Side-chain changes in an antibody against a Vibrio DUF494 protein

The starting design is an antibody Fv that lies against the helices of a DUF494 family protein from Vibrio. Every structure and effect on binding described here comes from computation, not from a laboratory test.

Target: MMYAELIDMDDFMLVMTRLGITTDERRDFEYVTSRIEQWLNEASEKDSREFWQTIDDIEEDGILLPDVENIILWSRKLPMAS

Starting design: VH: QVQLQESGPGLVKPSETLSLTCTVSGGSISSEGRLWGWIRQPPGKGLEWIGSISHSGSTYYNPSLKSRVTISVDTSKNQFSLKMNSMTAADTAVYYCARAYLYYLPKPGRYELSHFRYWGQGTLVTVSS VL: QSALTQPPSVSGAPGQRVAISCTGSSASISEDNDVHWYQQLPRTAPKLLIYGDSRRSSGVPDRFSGSQSGTSASLVITGLQPEDEADYFCQSFDTSLKAAVFGTGTKVTVL

The predicted pose of the binder on its target:
Amino acid sequence: MMYAELIDMDDFMLVMTRLGITTDERRDFEYVTSRIEQWLNEASEKDSREFWQTIDDIEEDGILLPDVENIILWSRKLPMAS
Amino acid sequence: QVQLQESGPGLVKPSETLSLTCTVSGGSISSEGRLWGWIRQPPGKGLEWIGSISHSGSTYYNPSLKSRVTISVDTSKNQFSLKMNSMTAADTAVYYCARAYLYYLPKPGRYELSHFRYWGQGTLVTVSS
Amino acid sequence: QSALTQPPSVSGAPGQRVAISCTGSSASISEDNDVHWYQQLPRTAPKLLIYGDSRRSSGVPDRFSGSQSGTSASLVITGLQPEDEADYFCQSFDTSLKAAVFGTGTKVTVL
């Protein structure tokens, strides 16, 4: 675990903001996941790939607090609706 | 850290079926957004993707090999497997298992296999009479 | 038929810059496709080097960089070192074949 960094909700929200996902400073699960879903549905192919690559980096390089981990897990399940 | 290891016979007779298993450790095969894949490399040549499978059993195959390839997953054993029918000398290669990502791109409405982050050590399979 | 085209070999002296091209079709490399790069040391498995055109995998030094333009991608190694002597493969997803496709491979020789 030499390179693992703890990723809390503040770290995650900063990453989301840099991707262009605005959350109006709200951090509750239902609001953040709805904003991610709305953003992904409107995102270009390039922006969608940047989102997933960024999520991949967070999961591979960090230790996620449970609330961040839950948001990411929910986001990956979005395609399962079909 | 996720680790993958191939197992199976190193020698297969012509026309027989290759059967390989990949054991996953340091992570769960049931992880969302992942694909578990097989890639081969004939000696001194390049890499060829064979196919991939998700933990839910969705399969993606190289069209040129699809007619003779079956990939399966056993989540209880944290393993996935390759079967390839009708082996010939041209199928002699190092066979790798590897983990990739599966992205859903909502705008075009399609799935896309991305990069392979973790690879097994590879196992040489020789097809010889 | 389904391979991305790479030069068979490139070489450079220690400290020099080498570049490896990877050429595909509009279905395999485009503004809407990403290209990934792997390093394969002798008798070892490939190792992810660059993904998403230009993102370095963890532990990869910044003398490795990737870029993509049109139907081509490029891997650049600056400050070439003896340990960089390896085979290098590009990879993308071909949207027409719905398949992962790899490049033909490039052997980098350090002189």

Numbering runs sequentially along each chain. Antibody residues are marked heavy or light, and unmarked residues are the target's. CDR-H3 stretches from L40 and E45 across W52 to the acidic D56, D57 and E60. CDR-H1 reaches L73, R76 and K77, while the light chain meets R49, E50 and Q53. Each candidate is compared with the parent sequence, the best design so far.

Problem: What does heavy Y104W/P108G do to binding?

Solution: It greatly strengthens predicted binding, and both CDR-H3 substitutions enter the parent sequence. Heavy W104 keeps the tyrosine's backbone hydrogen bond to W52 and its packing on P79, while heavy G108 largely releases E45. Heavy E112 gains packing on R49, and heavy K107 and Y111 lose hydrogen bonds to the target backbone. A broader ring or a more flexible loop may help, but the contacts do not settle which.

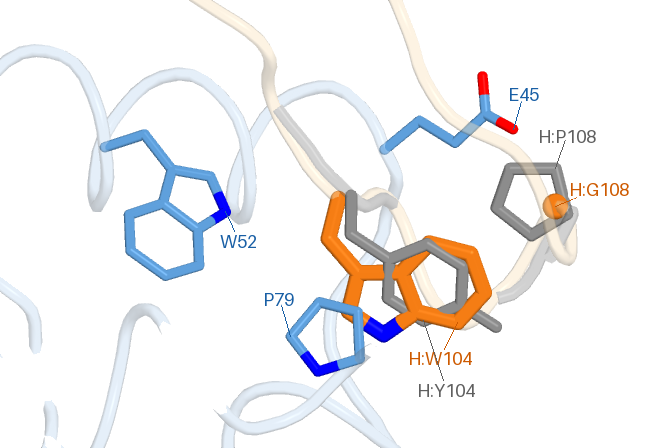
Heavy Y104W/P108G near E45, W52 and P79, with old side chains gray, new ones orange and target residues blue. In every panel, a dashed line is a polar contact in that particular model; the text goes by what most predictions agree on, which may be fewer bonds.

Problem: Is heavy Y103V with light Y51R/R55N likely to gain or lose affinity?

Solution: It is predicted to lose a great deal, and no reliable pose emerges. Valine cannot copy heavy Y103, which lies against R49, W52, Q53 and D56 and hydrogen-bonds to D56. Light Y51 and R55 also bonded to D57, so blame cannot be assigned.

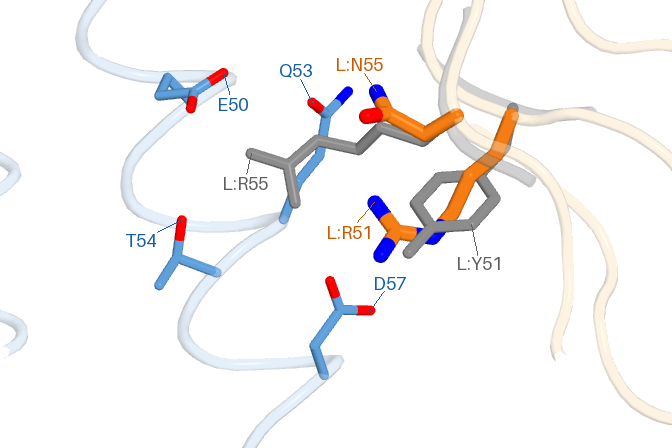
Light Y51R/R55N on the parent's pose, near E50, Q53, T54 and D57.

Problem: Could heavy S56T/L105I with light R55H boost binding?

Solution: Yes, it is predicted to, and all three join the parent sequence. Heavy position 56 makes no lasting contact either way. Heavy I105 keeps E45 and S48 but leaves R49. In CDR-L2, light H55 retains only a hydrogen bond to E50, where arginine formed salt bridges with E50 and D57. Heavy R34 gains a salt bridge to D56, which may help offset those losses.

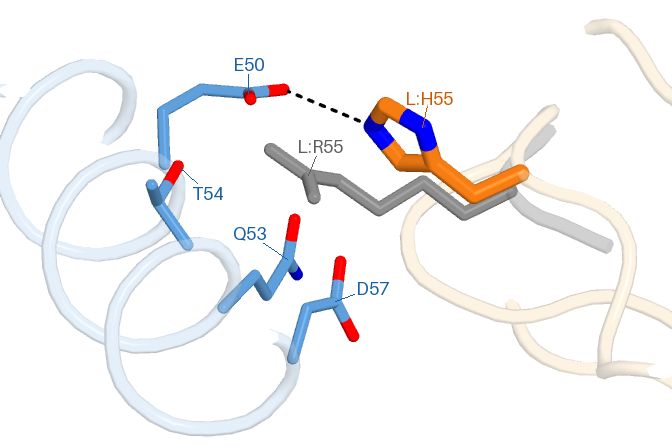
Light R55H near E50, Q53, T54 and D57.

Problem: What does heavy Y111F/E112D do to binding?

Solution: Predicted binding holds steady, and the parent stays. Heavy F111 packs on P79 as tyrosine did, suggesting the hydroxyl is dispensable. The shorter heavy D112 loses the salt bridge to R49, but light D34 forms one, perhaps compensating.

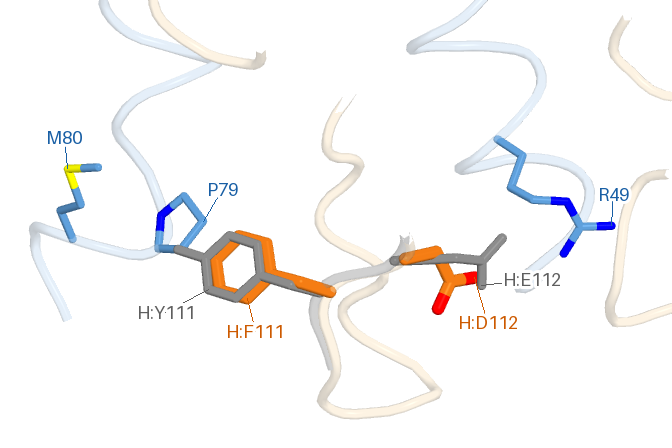
Heavy Y111F/E112D near R49, P79 and M80.

Problem: Is heavy G33D/L102S likely to gain or lose affinity?

Solution: It is expected to lose heavily. Heavy D33 now packs on R76, which heavy L102 grazed and serine no longer reaches. Heavy E32 loses L73 and R76, and heavy R34 loses D56, although heavy R117 gains a salt bridge to E60. Adding a side chain at the glycine may disturb its CDR-H1 neighbours.

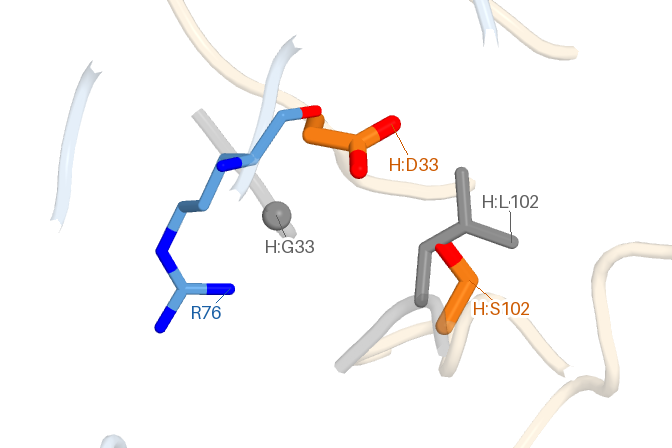
Heavy G33D/L102S near R76.

Problem: Could heavy P106Y/Y111T with light Y51H boost binding?

Solution: No, it sharply reduces predicted binding. Heavy Y106 adds L78 to proline's contacts with L40 and N41, and light H51 still hydrogen-bonds to D57. However, heavy T111 leaves P79 and heavy I105 leaves S48. Losing the ring against P79, or proline's stiffness, could be responsible.

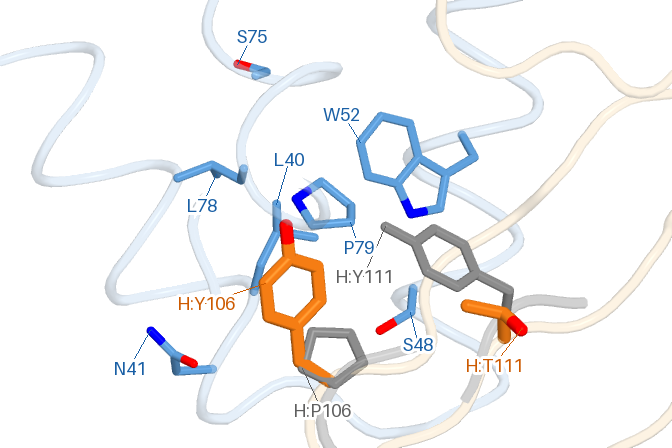
Heavy P106Y/Y111T near L40, N41, L78 and P79.

Problem: What does heavy E32D/Y111F do to binding?

Solution: It greatly weakens predicted binding, leaving no trustworthy pose. Heavy F111 was tolerated earlier, alongside heavy D112, so suspicion falls on heavy D32. Aspartate keeps the charge but may be too short to lie along L73, R76 and K77.

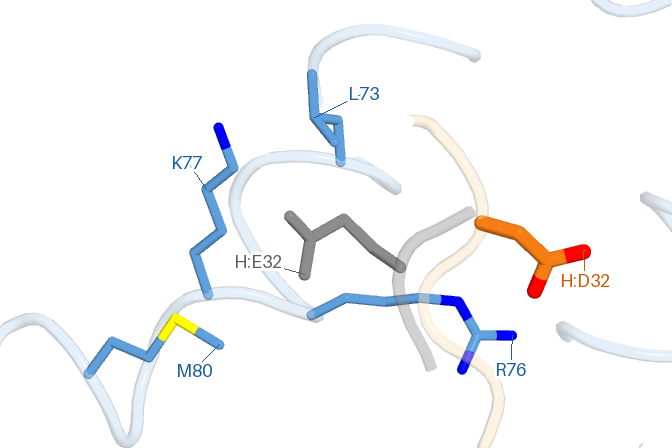
Heavy E32D on the parent's pose, near L73, R76 and K77.

Problem: Is heavy P106Y with light D34S/H55R likely to gain or lose affinity?

Solution: A large loss is predicted, and the pose shifts. Heavy P106 touched L40 and N41, light D34 held R49 and Q53, and light H55 bonded to E50, but no replacement keeps a stable contact. Heavy R34 also loses D56 and E60. This again casts doubt on heavy Y106 without isolating it.

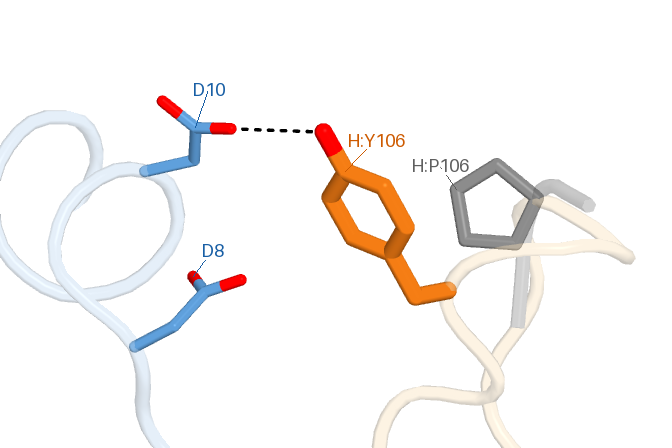
Heavy P106Y near D8 and D10, with the parent laid onto the candidate's pose.

Problem: Could heavy E32M with light Y51N/H55Y boost binding?

Solution: No, predicted binding falls steeply, with no dependable pose. Methionine has length but no negative charge to complement R76 and K77. The light substitutions may also upset hydrogen bonds to D57 and E50.

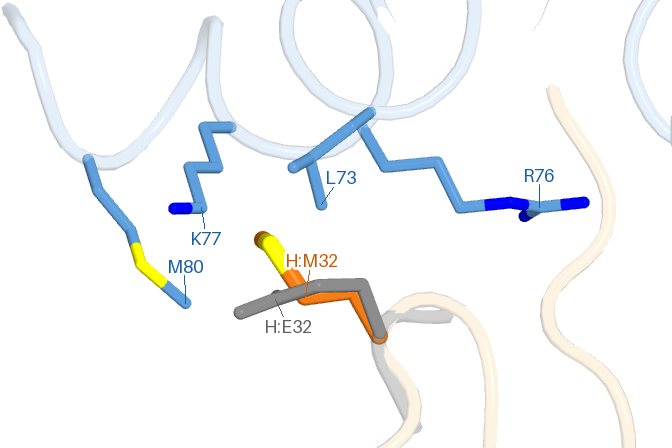
Heavy E32M on the parent's pose, near L73, R76 and K77.

Problem: What does heavy R34Y/Y103F/Y118F do to binding?

Solution: It weakens predicted binding severely, and the placement becomes uncertain. Heavy R34 paired with D56, E59 and E60, while heavy Y103 and Y118 hydrogen-bonded to D56 and E60 respectively. Removing the charge and the hydroxyls plausibly leaves this acidic patch short of partners.

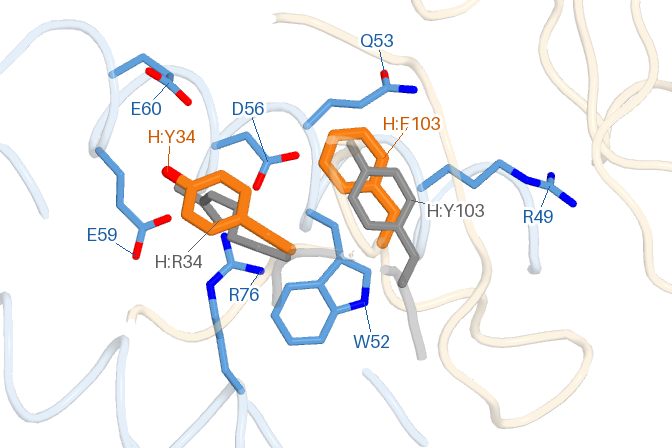
Heavy R34Y/Y103F on the parent's pose, near W52, D56, E59 and E60.

Problem: Is heavy Y103F/W104G/R110D likely to gain or lose affinity?

Solution: It is expected to lose greatly, and no convincing pose remains. The hydroxyl bonded to D56 and the ring against P79 both disappear. Heavy D110 would ease arginine's repulsion from R49 but put an acid beside its former partner, E45. Any of these could matter.

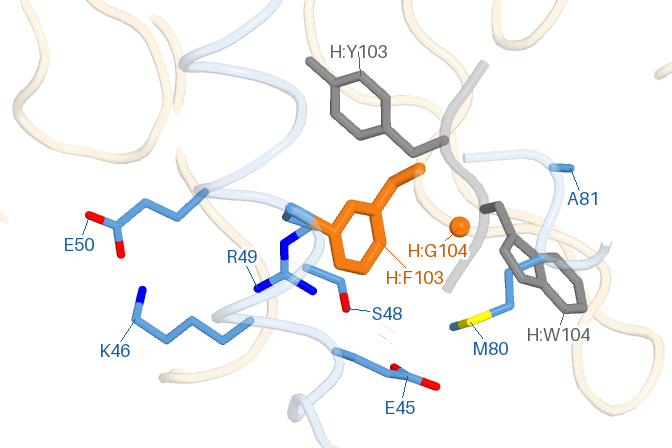
Heavy Y103F/W104G near E45, S48, R49 and M80.

Problem: Could heavy Y101E with light D34N boost binding?

Solution: No, a large drop is predicted, without a settled pose. Heavy Y101 packed on D56 and hydrogen-bonded to E60, and both would probably repel glutamate. Light N34 also removes a negative charge beside R49.

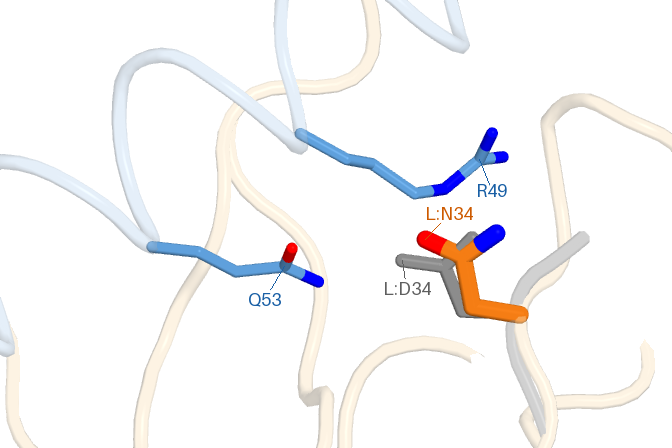
Light D34N on the parent's pose, near R49 and Q53.

Problem: What does heavy G33Q/R34Y do to binding?

Solution: Predicted binding is much weaker, with no credible pose. Tyrosine cannot reproduce arginine's salt bridges to D56, E59 and E60, and glutamine may crowd the loop near R76. Neither is tested alone.

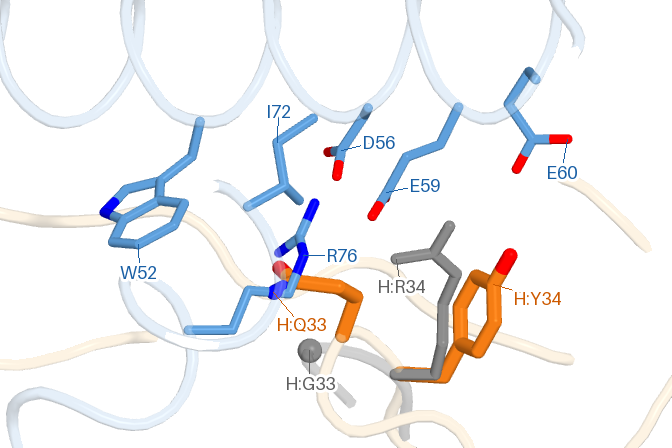
Heavy G33Q/R34Y on the parent's pose, near D56, E59, E60 and R76.

Problem: Is heavy E32V/E112Y likely to gain or lose affinity?

Solution: It is predicted to lose affinity. Heavy V32 still packs on L73, R76 and K77, and heavy Y112 on R49, whose salt bridge passes to light D34. That handover cost little earlier, so the cause may be the tyrosine's bulk or the removal of acids beside basic residues.

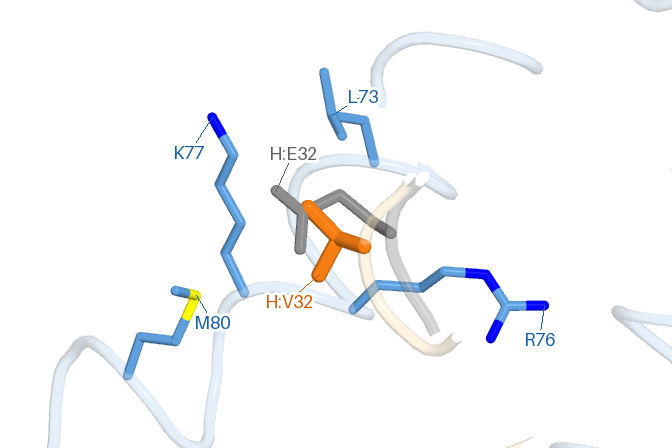
Heavy E32V near L73, R76 and K77.

Problem: Could heavy Y101I/Y103N with light G52A boost binding?

Solution: No, it drastically reduces predicted binding, and no firm pose is found. Both tyrosines covering D56 go, and smaller side chains probably cannot match their packing and hydrogen bonds. Light G52 only brushed Q53, so alanine's role is unclear.

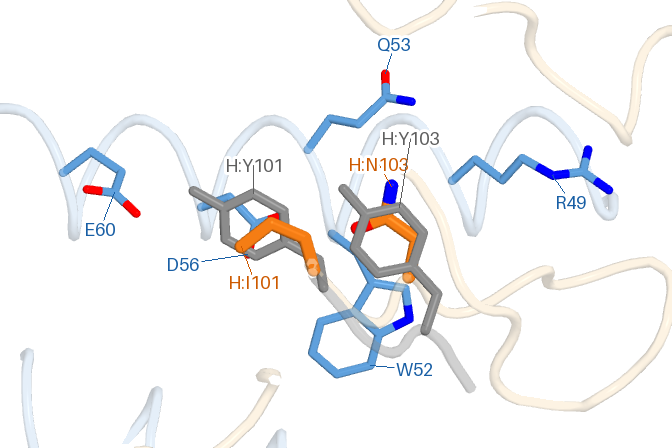
Heavy Y101I/Y103N on the parent's pose, near W52, Q53, D56 and E60.

Problem: What does heavy K107R/R117M do to binding?

Solution: It sharply weakens predicted binding, leaving the pose unresolved. Heavy K107 only skimmed A43, S44 and E45, whereas heavy R117 formed a salt bridge with D57 and packed on E60. The uncharged methionine is the likelier cause.

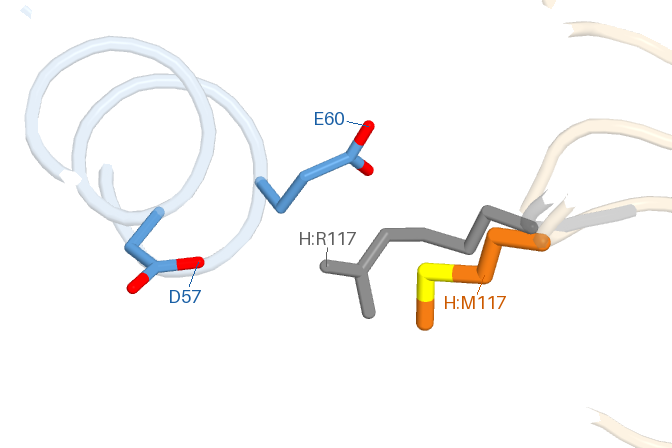
Heavy R117M on the parent's pose, near D57 and E60.

Problem: Is heavy R117A with light D34N likely to gain or lose affinity?

Solution: It is expected to lose substantially, with no reliable placement. Alanine cannot pair with D57, and asparagine lacks the charge that suits R49. Both positions have changed in earlier weakened candidates, but never alone.

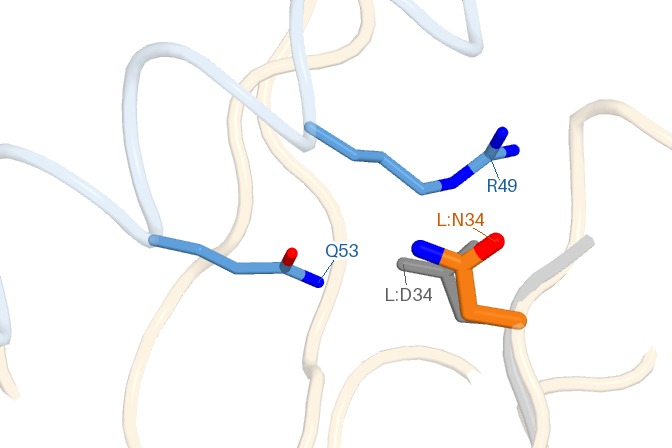
Light D34N on the parent's pose, near R49 and Q53.

Problem: Could heavy L102F/Y103A boost binding?

Solution: No, predicted binding drops steeply, and the pose is unclear. Alanine strips away the ring lying across R49, W52, Q53 and D56. That probably matters more than enlarging heavy L102, which had little contact with R76.

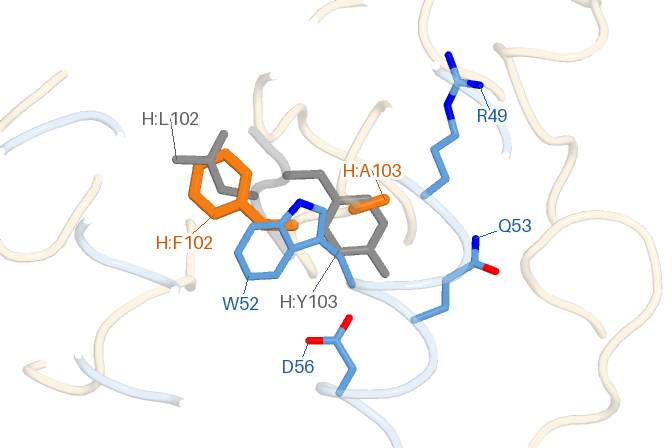
Heavy L102F/Y103A on the parent's pose, near R49, W52, Q53 and D56.

The best design carries heavy S56T/Y104W/L105I/P108G and light R55H. It is predicted to bind far better than the start, with moderate confidence in the modelled interface.

Final design: VH: QVQLQESGPGLVKPSETLSLTCTVSGGSISSEGRLWGWIRQPPGKGLEWIGSISHTGSTYYNPSLKSRVTISVDTSKNQFSLKMNSMTAADTAVYYCARAYLYWIPKGGRYELSHFRYWGQGTLVTVSS VL: QSALTQPPSVSGAPGQRVAISCTGSSASISEDNDVHWYQQLPRTAPKLLIYGDSHRSSGVPDRFSGSQSGTSASLVITGLQPEDEADYFCQSFDTSLKAAVFGTGTKVTVL

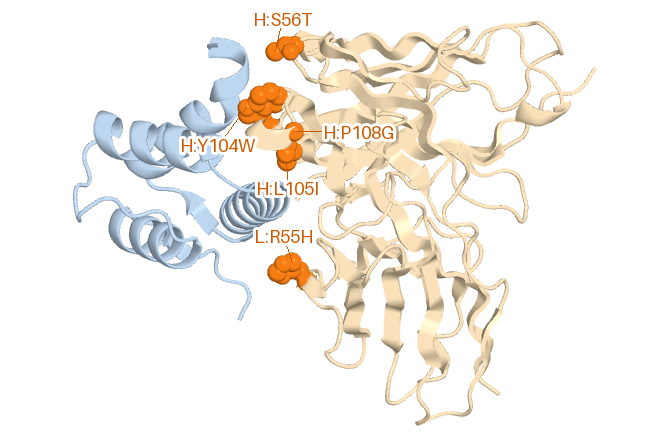
The final complex, target pale blue and binder pale orange, with side chains that differ from the start as orange spheres.

Because substitutions came in groups, the lessons for single positions are inferences. The predictions favor positive charges and hydrogen-bond donors against D56, D57, E59 and E60, supplied by heavy R34, R99 and R117, heavy Y101, Y103 and Y118, and light Y51. They favor aromatic rings at heavy 104 and 111 against P79, proline at heavy 106 by L40, and glutamate at heavy 32 along R76 and K77. R49 appears to suit nearby acids at heavy 112 and light 34, and E50 accepts histidine at light 55. They argue against replacing heavy Y103, neutralizing the arginines facing the acidic patch, or putting a side chain on heavy G33.